The nanobody covered a patch of a Cytophagia protein-tyrosine-phosphatase made up of a short strand, parts of nearby helices and a loop rich in aspartate and proline. Acidic side chains lay beside hydrophobic ones on this surface, and stretches of backbone were open to hydrogen bonding.

Target sequence: MINVLFVCYGNICRSPVAEGVFRVLIDEAGLNEQIQADSAGTASFHIGQLPDRRTRENALEHGLTLSHRARRLIGEDLAQFDYFVAMDETNLEAIEKLNYRSTGLYTTDTIFLLREFDPDVSDQPNVPDPYYEGPEVFEEVYQICLRCCRQLLTYLVQQHNLNERKNARVNE

Starting nanobody: QVQLVETGGGLVQPGGSLRLSCTASGFISRMYYYTWYRQAPGKQRELVAVISVKVGLANYTDSVRGRFTISRDNTKNMVYLQMNSLKPEDTAVYYCNVYGSTSWGQGTQVTVSS

Structure prediction before any mutation:
């Protein structure tokens, strides 16, 4: 089982969307027995809460129901997860600091910014934080998560020689 | 602190090819992307191609997709741009960069003219 953790600040507006989108993509590819996903936050303000109402409403417009309850990124996650995917550079730094305290290594090959997988031509490293913004930024977050998570899934399939259940044997 | 040196430009006929090279040296705290930009006379500098350093995912603007290929050599901190099927509209000074750098090299001139 390949375990993927998406990380943002509050775990209510960005990383739950990435998790939710990625779970749908895993299911569509028939990889539920090979990959799983979760999300966490670097802050504790929202622990136990559903994603922000605006985030949930935006996701639902795309047919996605978000039921994850916010939790804090903790040291035990480094042992339980294989990949860490940060929404922005501040989230990335928090993962790296936690990893350094646990392992003595500041970075690893398995800690990414989500937008390192962005197939759109862009030099922007961060998923915007929509918390203080209007509906257009919530939609932008969804679209970034969708296109990046597609490339992340392709990357993991290639890195681990995974068999996509629906078409994997025919296309590989 | 980052030094960027672009090479490989020149004069070429329409339909021709060129390969640009870029060396990045000096201190770079985090390298997420190598990029190629170009600037035609009287125009703003525009993004042409990007490749993620760790993942190796390449992408392009629509005007060059299918004709240009970005690649990198992480062991040498080098990035390349293979330009095929060149058109007069590709005439520009080409610049490379790496995310986090505020410095620019002198660029390399590409001129596509019959």
């Amino acid at each position: 089982m390949i375990n993927v953790l998406f990380v943002c600040y509050g775990n209510i507006c960005r990383s739950p969307v990435a998790e939710g989108v990625f779970r749908v993509l895993i299911d569509e590819a028939g990889l539920n027995e090979q990959i799983q996903a979760d999300s966490a936050g670097t802050a504790s303000f929202h622990i136990g809460q559903l994603p922000d109402r605006r985030t949930r409403e935006n996701a639902l417009e795309h047919g996605l129901t978000l039921s994850h309850r916010a939790r804090r990124l903790i040291g035990e996650d480094l042992a339980q997860f294989d990949y860490f995917v940060a929404m922005d550079e501040t989230n990335l730094e928090a993962i790296e600091k936690l990893n350094y305290r646990s392992t003595g290594l500041y970075t690893t090959d398995t800690i990414f910014l989500l937008r390192e997988f962005d197939p759109d031509v862009s030099d922007q490293p961060n998923v915007p934080d929509p918390y203080y913004e209007g509906p257009e930024v919530f939609e932008e977050v969804y679209q970034i998560c969708l296109r990046c998570c597609r490339q992340l899934l392709t990357y993991l399939v290639q890195q681990h020689n995974l068999n996509e259940r629906k078409n994997a044997r025919v296309n590989e | 602190q980052v030094q960027l040196v672009e090479t490989g430009g020149g004069l070429v006929q329409p339909g021709g090819s060129l390969r640009l090279s870029c060396t990045a040296s000096g201190f770079i705290s985090r390298m997420y992307y190598y990029t190629w930009y170009r600037q035609a006379p009287g125009k703003q500098r525009e993004l042409v191609a990007v490749i993620s350093v760790k993942v190796g995912l390449a992408n392009y603007t629509d005007s060059v997709r299918g004709r240009f290929t970005i690649s990198r050599d992480n062991t040498k901190n080098m990035v390349y741009l293979q330009m095929n099927s060149l058109k007069p509209e590709d005439t520009a000074v080409y610049y490379c960069n790496v995310y986090g750098s505020t410095s620019w090299g002198q660029g390399t001139q590409v001129t596509v003219s019959s």

Residues are numbered sequentially along each chain, not by an antibody scheme. Each round made substitutions in the incumbent, the best nanobody so far, and compared the variant with it. All the structures were computer predictions, and every outcome was calculated from the modelled interface rather than measured.

## Round 1

The first variant was Y32P + V50F + K54A + Y99F. In CDR1, Y32 lay against the target's E89, L92, L113 and E116. In CDR2, V50 touched the target's V121, while K54 rested on D109 and F112 and hydrogen-bonded to the I111 backbone. Y99 in CDR3 hydrogen-bonded to the target's E89 and touched P125.

The modelled interaction became far weaker, and the complex could not be placed reliably. Removing hydrogen-bond donors and constraining CDR1 with proline may both have contributed.

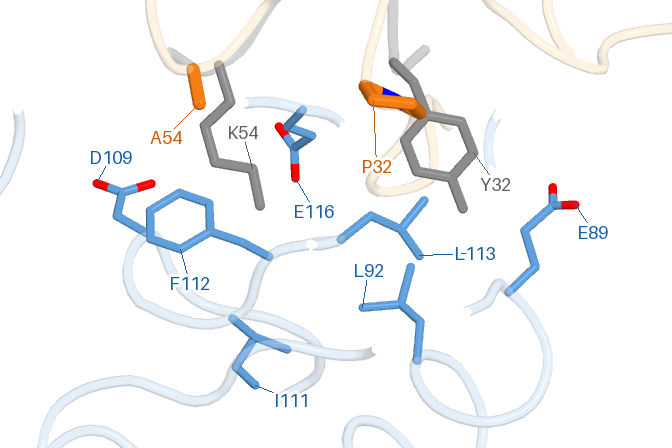
Y32P and K54A near target E89, L92, I111 and F112, with old side chains in gray, new ones in orange and target residues in blue. Dashes in these pictures mark polar contacts in a single prediction; the text follows the consensus of the predictions, so the two can differ.

## Round 2

Y32G + Y33D + K54I + Y99G revisited three of those positions and added Y33 of CDR1, which hydrogen-bonded to the target's R115 backbone and leaned on E116 and D123.

This set was predicted to impair binding, and it gave no dependable pose. The glycines stripped away aromatic surface, and the aspartate probably put negative charge beside acidic target residues.

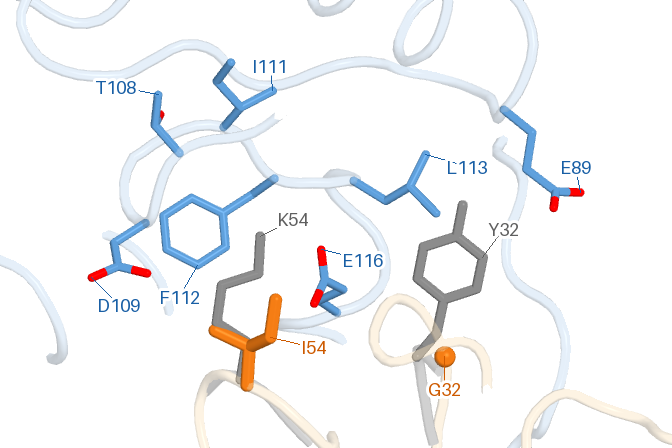
K54I and Y32G, laid onto the incumbent's pose, near target E89, I111, F112 and L113.

## Round 3

Next came R30P + Y33D + V50G + V55P. R30 in CDR1 formed a salt bridge with the target's E96, and V55 in CDR2 sat among F112, E116, F117 and Y155. Y33 and V50 flanked the target's loop, at D123 and V121 respectively.

The combination was expected to hurt badly, and its position on the target was uncertain. Proline cannot form a salt bridge, and the new prolines and glycine may also have reshaped the CDRs.

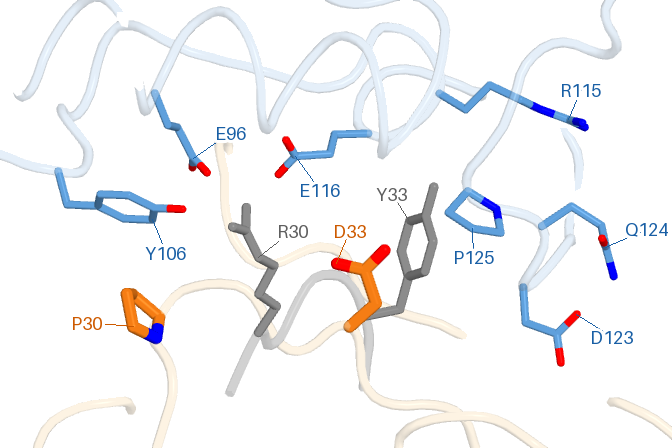
Y33D and R30P, laid onto the incumbent's pose, near target E96, R115, E116 and D123.

## Round 4

R30E + Y32K + T35S + Y99F replaced the arginine paired with the target's E96, both tyrosines touching E89, and a CDR1 threonine that only grazed D123.

Predicted binding fell sharply, with no trustworthy pose. Glutamate facing the target's E96 would turn attraction into repulsion, a plausible cause that could not be separated from the other substitutions. The starting design remained the incumbent.

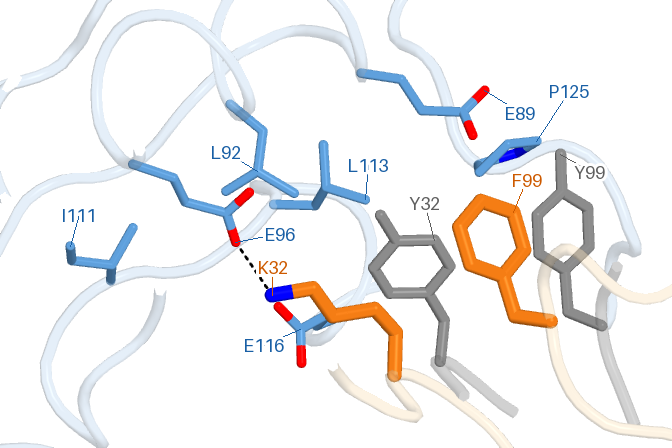
Y32K and Y99F near target E89, L92, L113 and P125.

## Round 5

N59R was tested alone. This CDR2 asparagine lay along the target's P119, D120 and V121 and hydrogen-bonded to the P119 backbone.

The modelled interaction grew stronger, and the variant became the incumbent. Arginine kept the packing but hydrogen-bonded to the target's D118 backbone instead. Elsewhere, the nanobody's S52 gained a hydrogen bond to the E116 backbone and Y33 reached P125, while V50 lost V121. A long, positive hydrogen-bond donor probably suited this acidic loop.

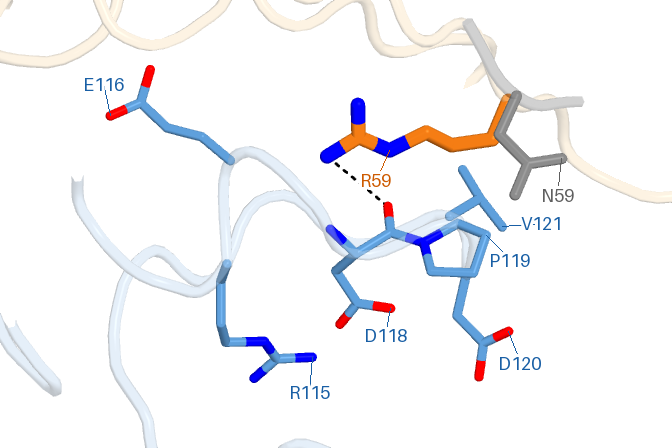
N59R beside target D118, P119, D120 and V121.

## Round 6

Y33H changed the CDR1 ring that now rested on the target's D123 and P125.

The substitution was predicted to impair binding. Histidine only brushed D123, Q124 and P125, and the nanobody's Y32 and S52 both lost their contacts with the target's E116. The smaller, more polar ring seemed to fill the space poorly.

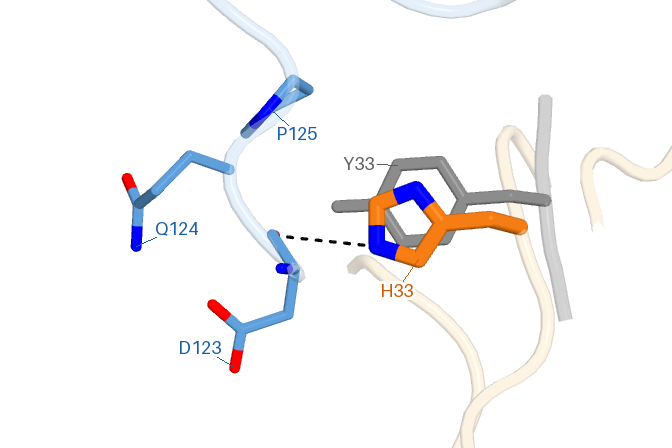
Y33H beside target D123, Q124 and P125.

## Round 7

Y33N replaced the same tyrosine, over the target's D123 and P125, with a small amide.

The modelled interaction weakened. Asparagine made no lasting contact with the target, and the hydrogen bond from the nanobody's S52 disappeared. Together, these single substitutions suggested that position 33 needed a large ring.

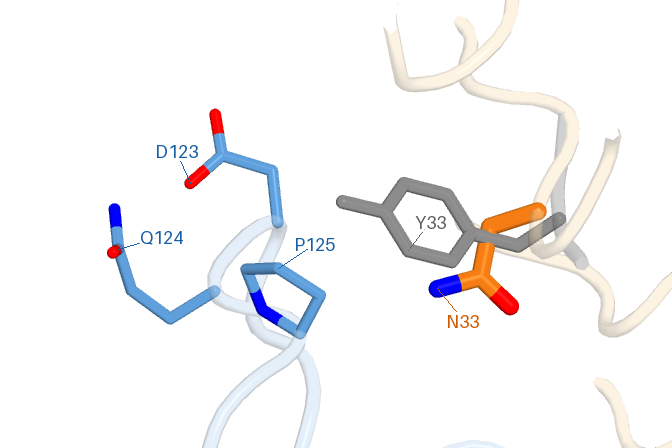
Y33N beside target D123, Q124 and P125.

## Round 8

R30K + R59N altered both interface arginines. R30 touched the target's L92 and paired with E96, while R59 bonded to the D118 backbone and lay along P119 to V121.

The pair was expected to hurt. Lysine, although still positive, found no stable partner. Asparagine kept the contacts of R59, but the nanobody's S52 lost its hydrogen bond, even as Y32 and V55 picked up the target's E89 and Y155. Both the broken salt bridge and the reversal of round 5 may have mattered.

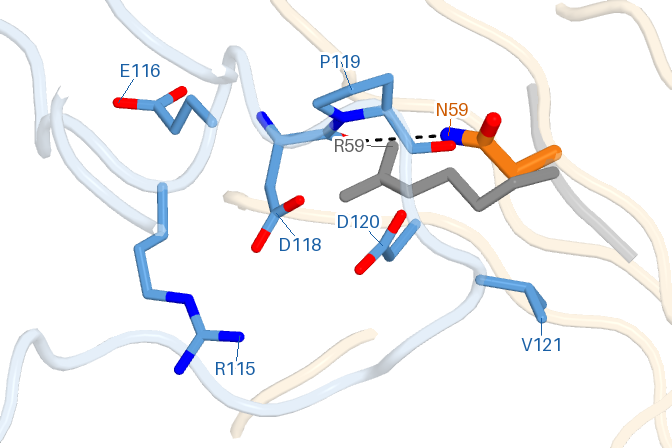
R59N beside target D118, P119, D120 and V121.

## Round 9

R30H + Y32L + R59L + Y99A changed those arginines along with Y32, which lay on the target's L92, L113 and E116, and Y99, which bonded to E89.

Binding was predicted to be far poorer, and no convincing pose emerged. Losing positive charge and hydrogen-bond donors together probably matched this acidic surface badly.

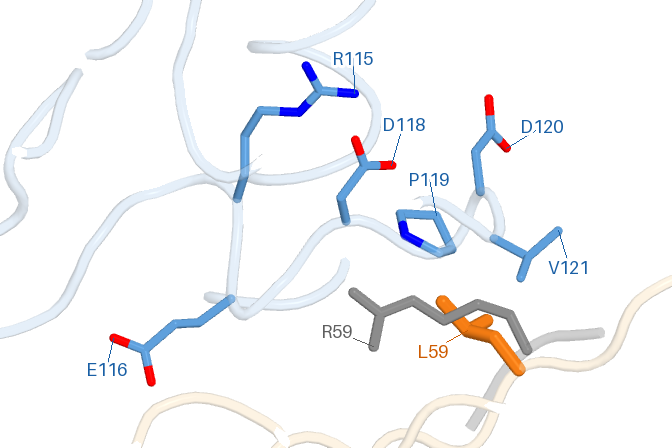
R59L near target D118, P119, D120 and V121.

## Round 10

Y32W + S52D + L57Y + Y99L combined the same two tyrosines with two CDR2 positions. S52 hydrogen-bonded to the target's E116 backbone, and L57 pressed against F117 and P119.

The modelled interaction got much weaker, and the docking was unreliable. Aspartate may have been repelled by the target's E116, or the larger rings may have crowded the interface.

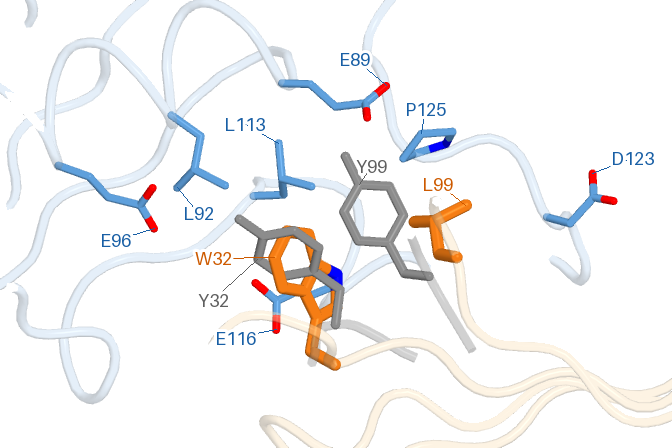
Y32W and Y99L, laid onto the incumbent's pose, near target E89, L92, L113 and P125.

## Round 11

Y32N + R59N put asparagines in place of the tyrosine on the target's L92, L113 and E116 and the arginine along D118 to V121.

A large loss of binding was predicted, with no credible pose. N59 had been compatible with a defined complex before, so suspicion fell on N32, perhaps too short to cover the target's leucines. The round 5 design stayed the incumbent.

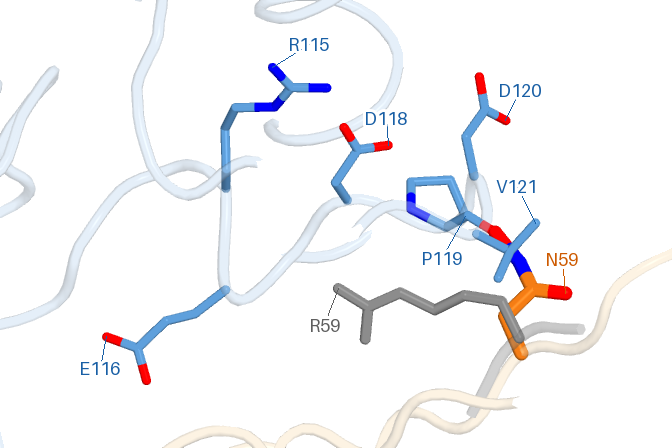
R59N near target R115, D118, P119 and V121.

## Round 12

Y33F + S52A removed a hydroxyl from each of two side chains. Y33 rested on the target's D123 and P125, and S52 bonded to the E116 backbone.

The pair was predicted to improve binding, and both substitutions were carried forward. F33 kept the tyrosine's contacts and added the target's E116, which A52 also touched. The nanobody's R59 gained a hydrogen bond to the R115 backbone, V55 reached Y155, and Y32 traded E116 for E89. Shedding the hydroxyls may have allowed a snugger fit, though neither change was tested alone.

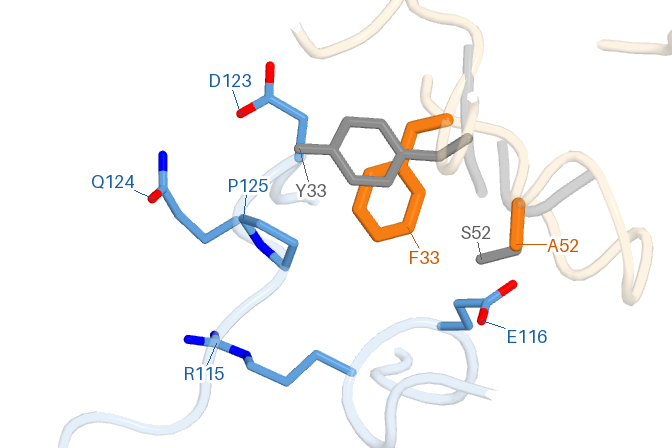
Y33F and S52A near target R115, E116, D123 and P125.

## Round 13

Y32Q + V55I + Y99T + G100S spanned all three CDRs. Y32 touched the target's E89, L92 and L113, and V55 sat against F112, F117 and Y155. Y99 bonded to E89 and touched P125, while G100 had no regular contact.

The modelled interaction strengthened, making this the new incumbent. Q32 lay on the target's L113 and E116, and I55 kept the aromatic partners of valine. T99 hardly reached the target, but S100 took over the hydrogen bond to E89. The nanobody's F33 moved from D123 to R115, and framework residues Y37 and L47 settled against D123.

The replacement donor may explain why Y99 could be spared here, and isoleucine may have filled its site better. No single substitution could be credited.

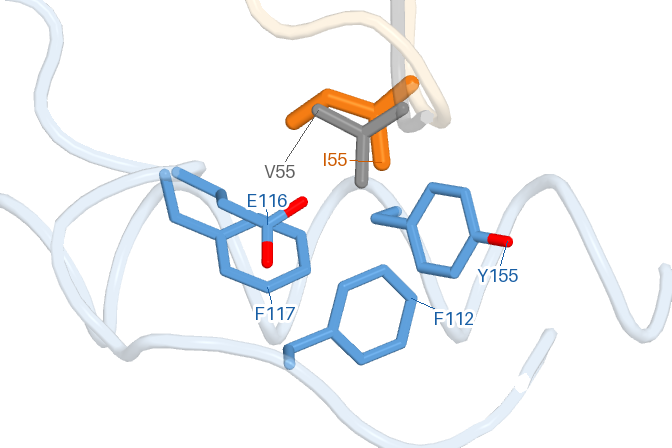
V55I among target F112, E116, F117 and Y155.

## Round 14

K54H + R59K changed two basic CDR2 residues. K54 hydrogen-bonded to the target's T108 and I111 backbones and rested on F112. R59 bonded to the R115 and D118 backbones and lay along P119 to V121.

These substitutions were expected to hurt greatly. Histidine kept F112 and bonded to E116, but lost the backbone bonds. Lysine at 59 held on to D118, P119 and V121 but gave up R115 and D120. Weakening both backbone attachments at once probably accounted for the drop.

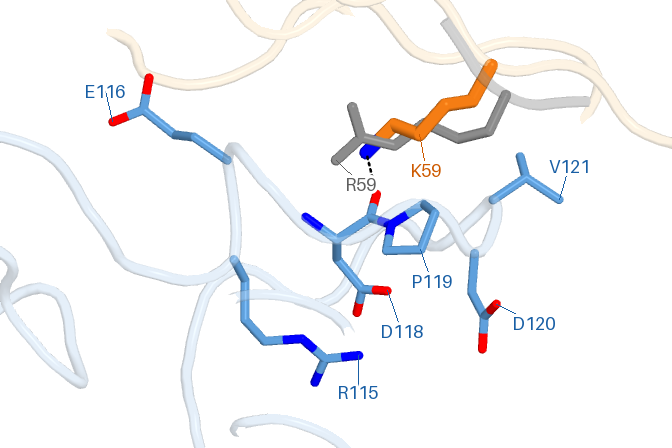
R59K beside target R115, D118, P119 and D120.

## Round 15

I55G + R59T shortened the isoleucine against the target's F112, F117 and Y155 and the arginine bonded to R115 and D118.

Predicted binding was essentially unchanged, and the incumbent was retained. Glycine only skimmed F112 and Y155, and threonine touched P119 and V121 without the backbone bonds. The nanobody's Q32 gained the target's L92, while K54 lost T108 and T61 lost V121. The contacts did not explain why so much loss cost so little.

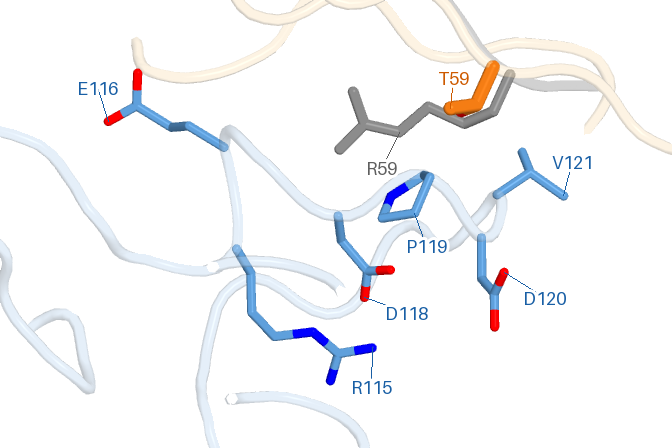
R59T beside target R115, D118, P119 and V121.

## What the predictions favored

The best design came from round 13 and carried Y32Q + Y33F + S52A + V55I + N59R + Y99T + G100S. It was predicted to bind far better than the start, with a confidently modelled interface.

Final nanobody: QVQLVETGGGLVQPGGSLRLSCTASGFISRMQFYTWYRQAPGKQRELVAVIAVKIGLARYTDSVRGRFTISRDNTKNMVYLQMNSLKPEDTAVYYCNVTSSTSWGQGTQVTVSS

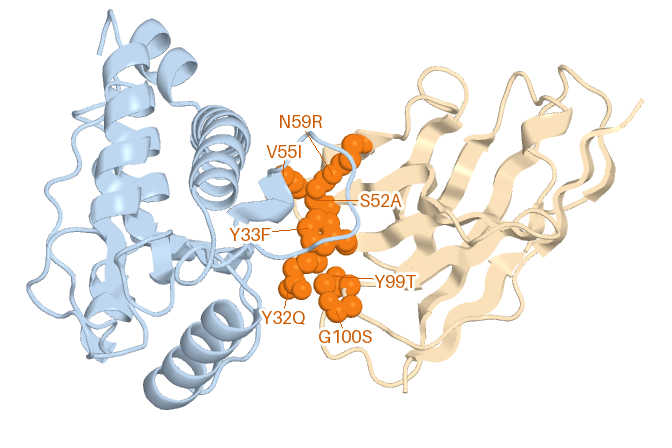
The whole final complex, with the target in pale blue, the nanobody in pale orange and side chains that differ from the start as orange spheres.

The predictions favored positive residues and hydrogen-bond donors facing the target's acids and exposed backbone. The nanobody's R30 paired with E96, K54 bonded to the T108 and I111 backbones, and S100 and Y37 bonded to E89 and D123. Every variant that replaced R30 or K54 fared worse, though always with other changes. Arginine at 59 improved on asparagine, yet threonine was tolerated alongside G55.

For packing, the models favored a large aromatic ring at nanobody position 33, with phenylalanine and A52 lying against the target's E116. Tyrosine or glutamine at 32 covered L113, and framework L47 and T61 met V121. I55 and L57 lay on the target's aromatic patch around F117, although bulk at 55 did not appear essential.

The clearest choices to avoid, in these predictions, were histidine and asparagine at 33. More tentatively, the models disfavored new acidic residues facing the target's acids, prolines in the contacting CDRs, and removing the donor to E89 without supplying another.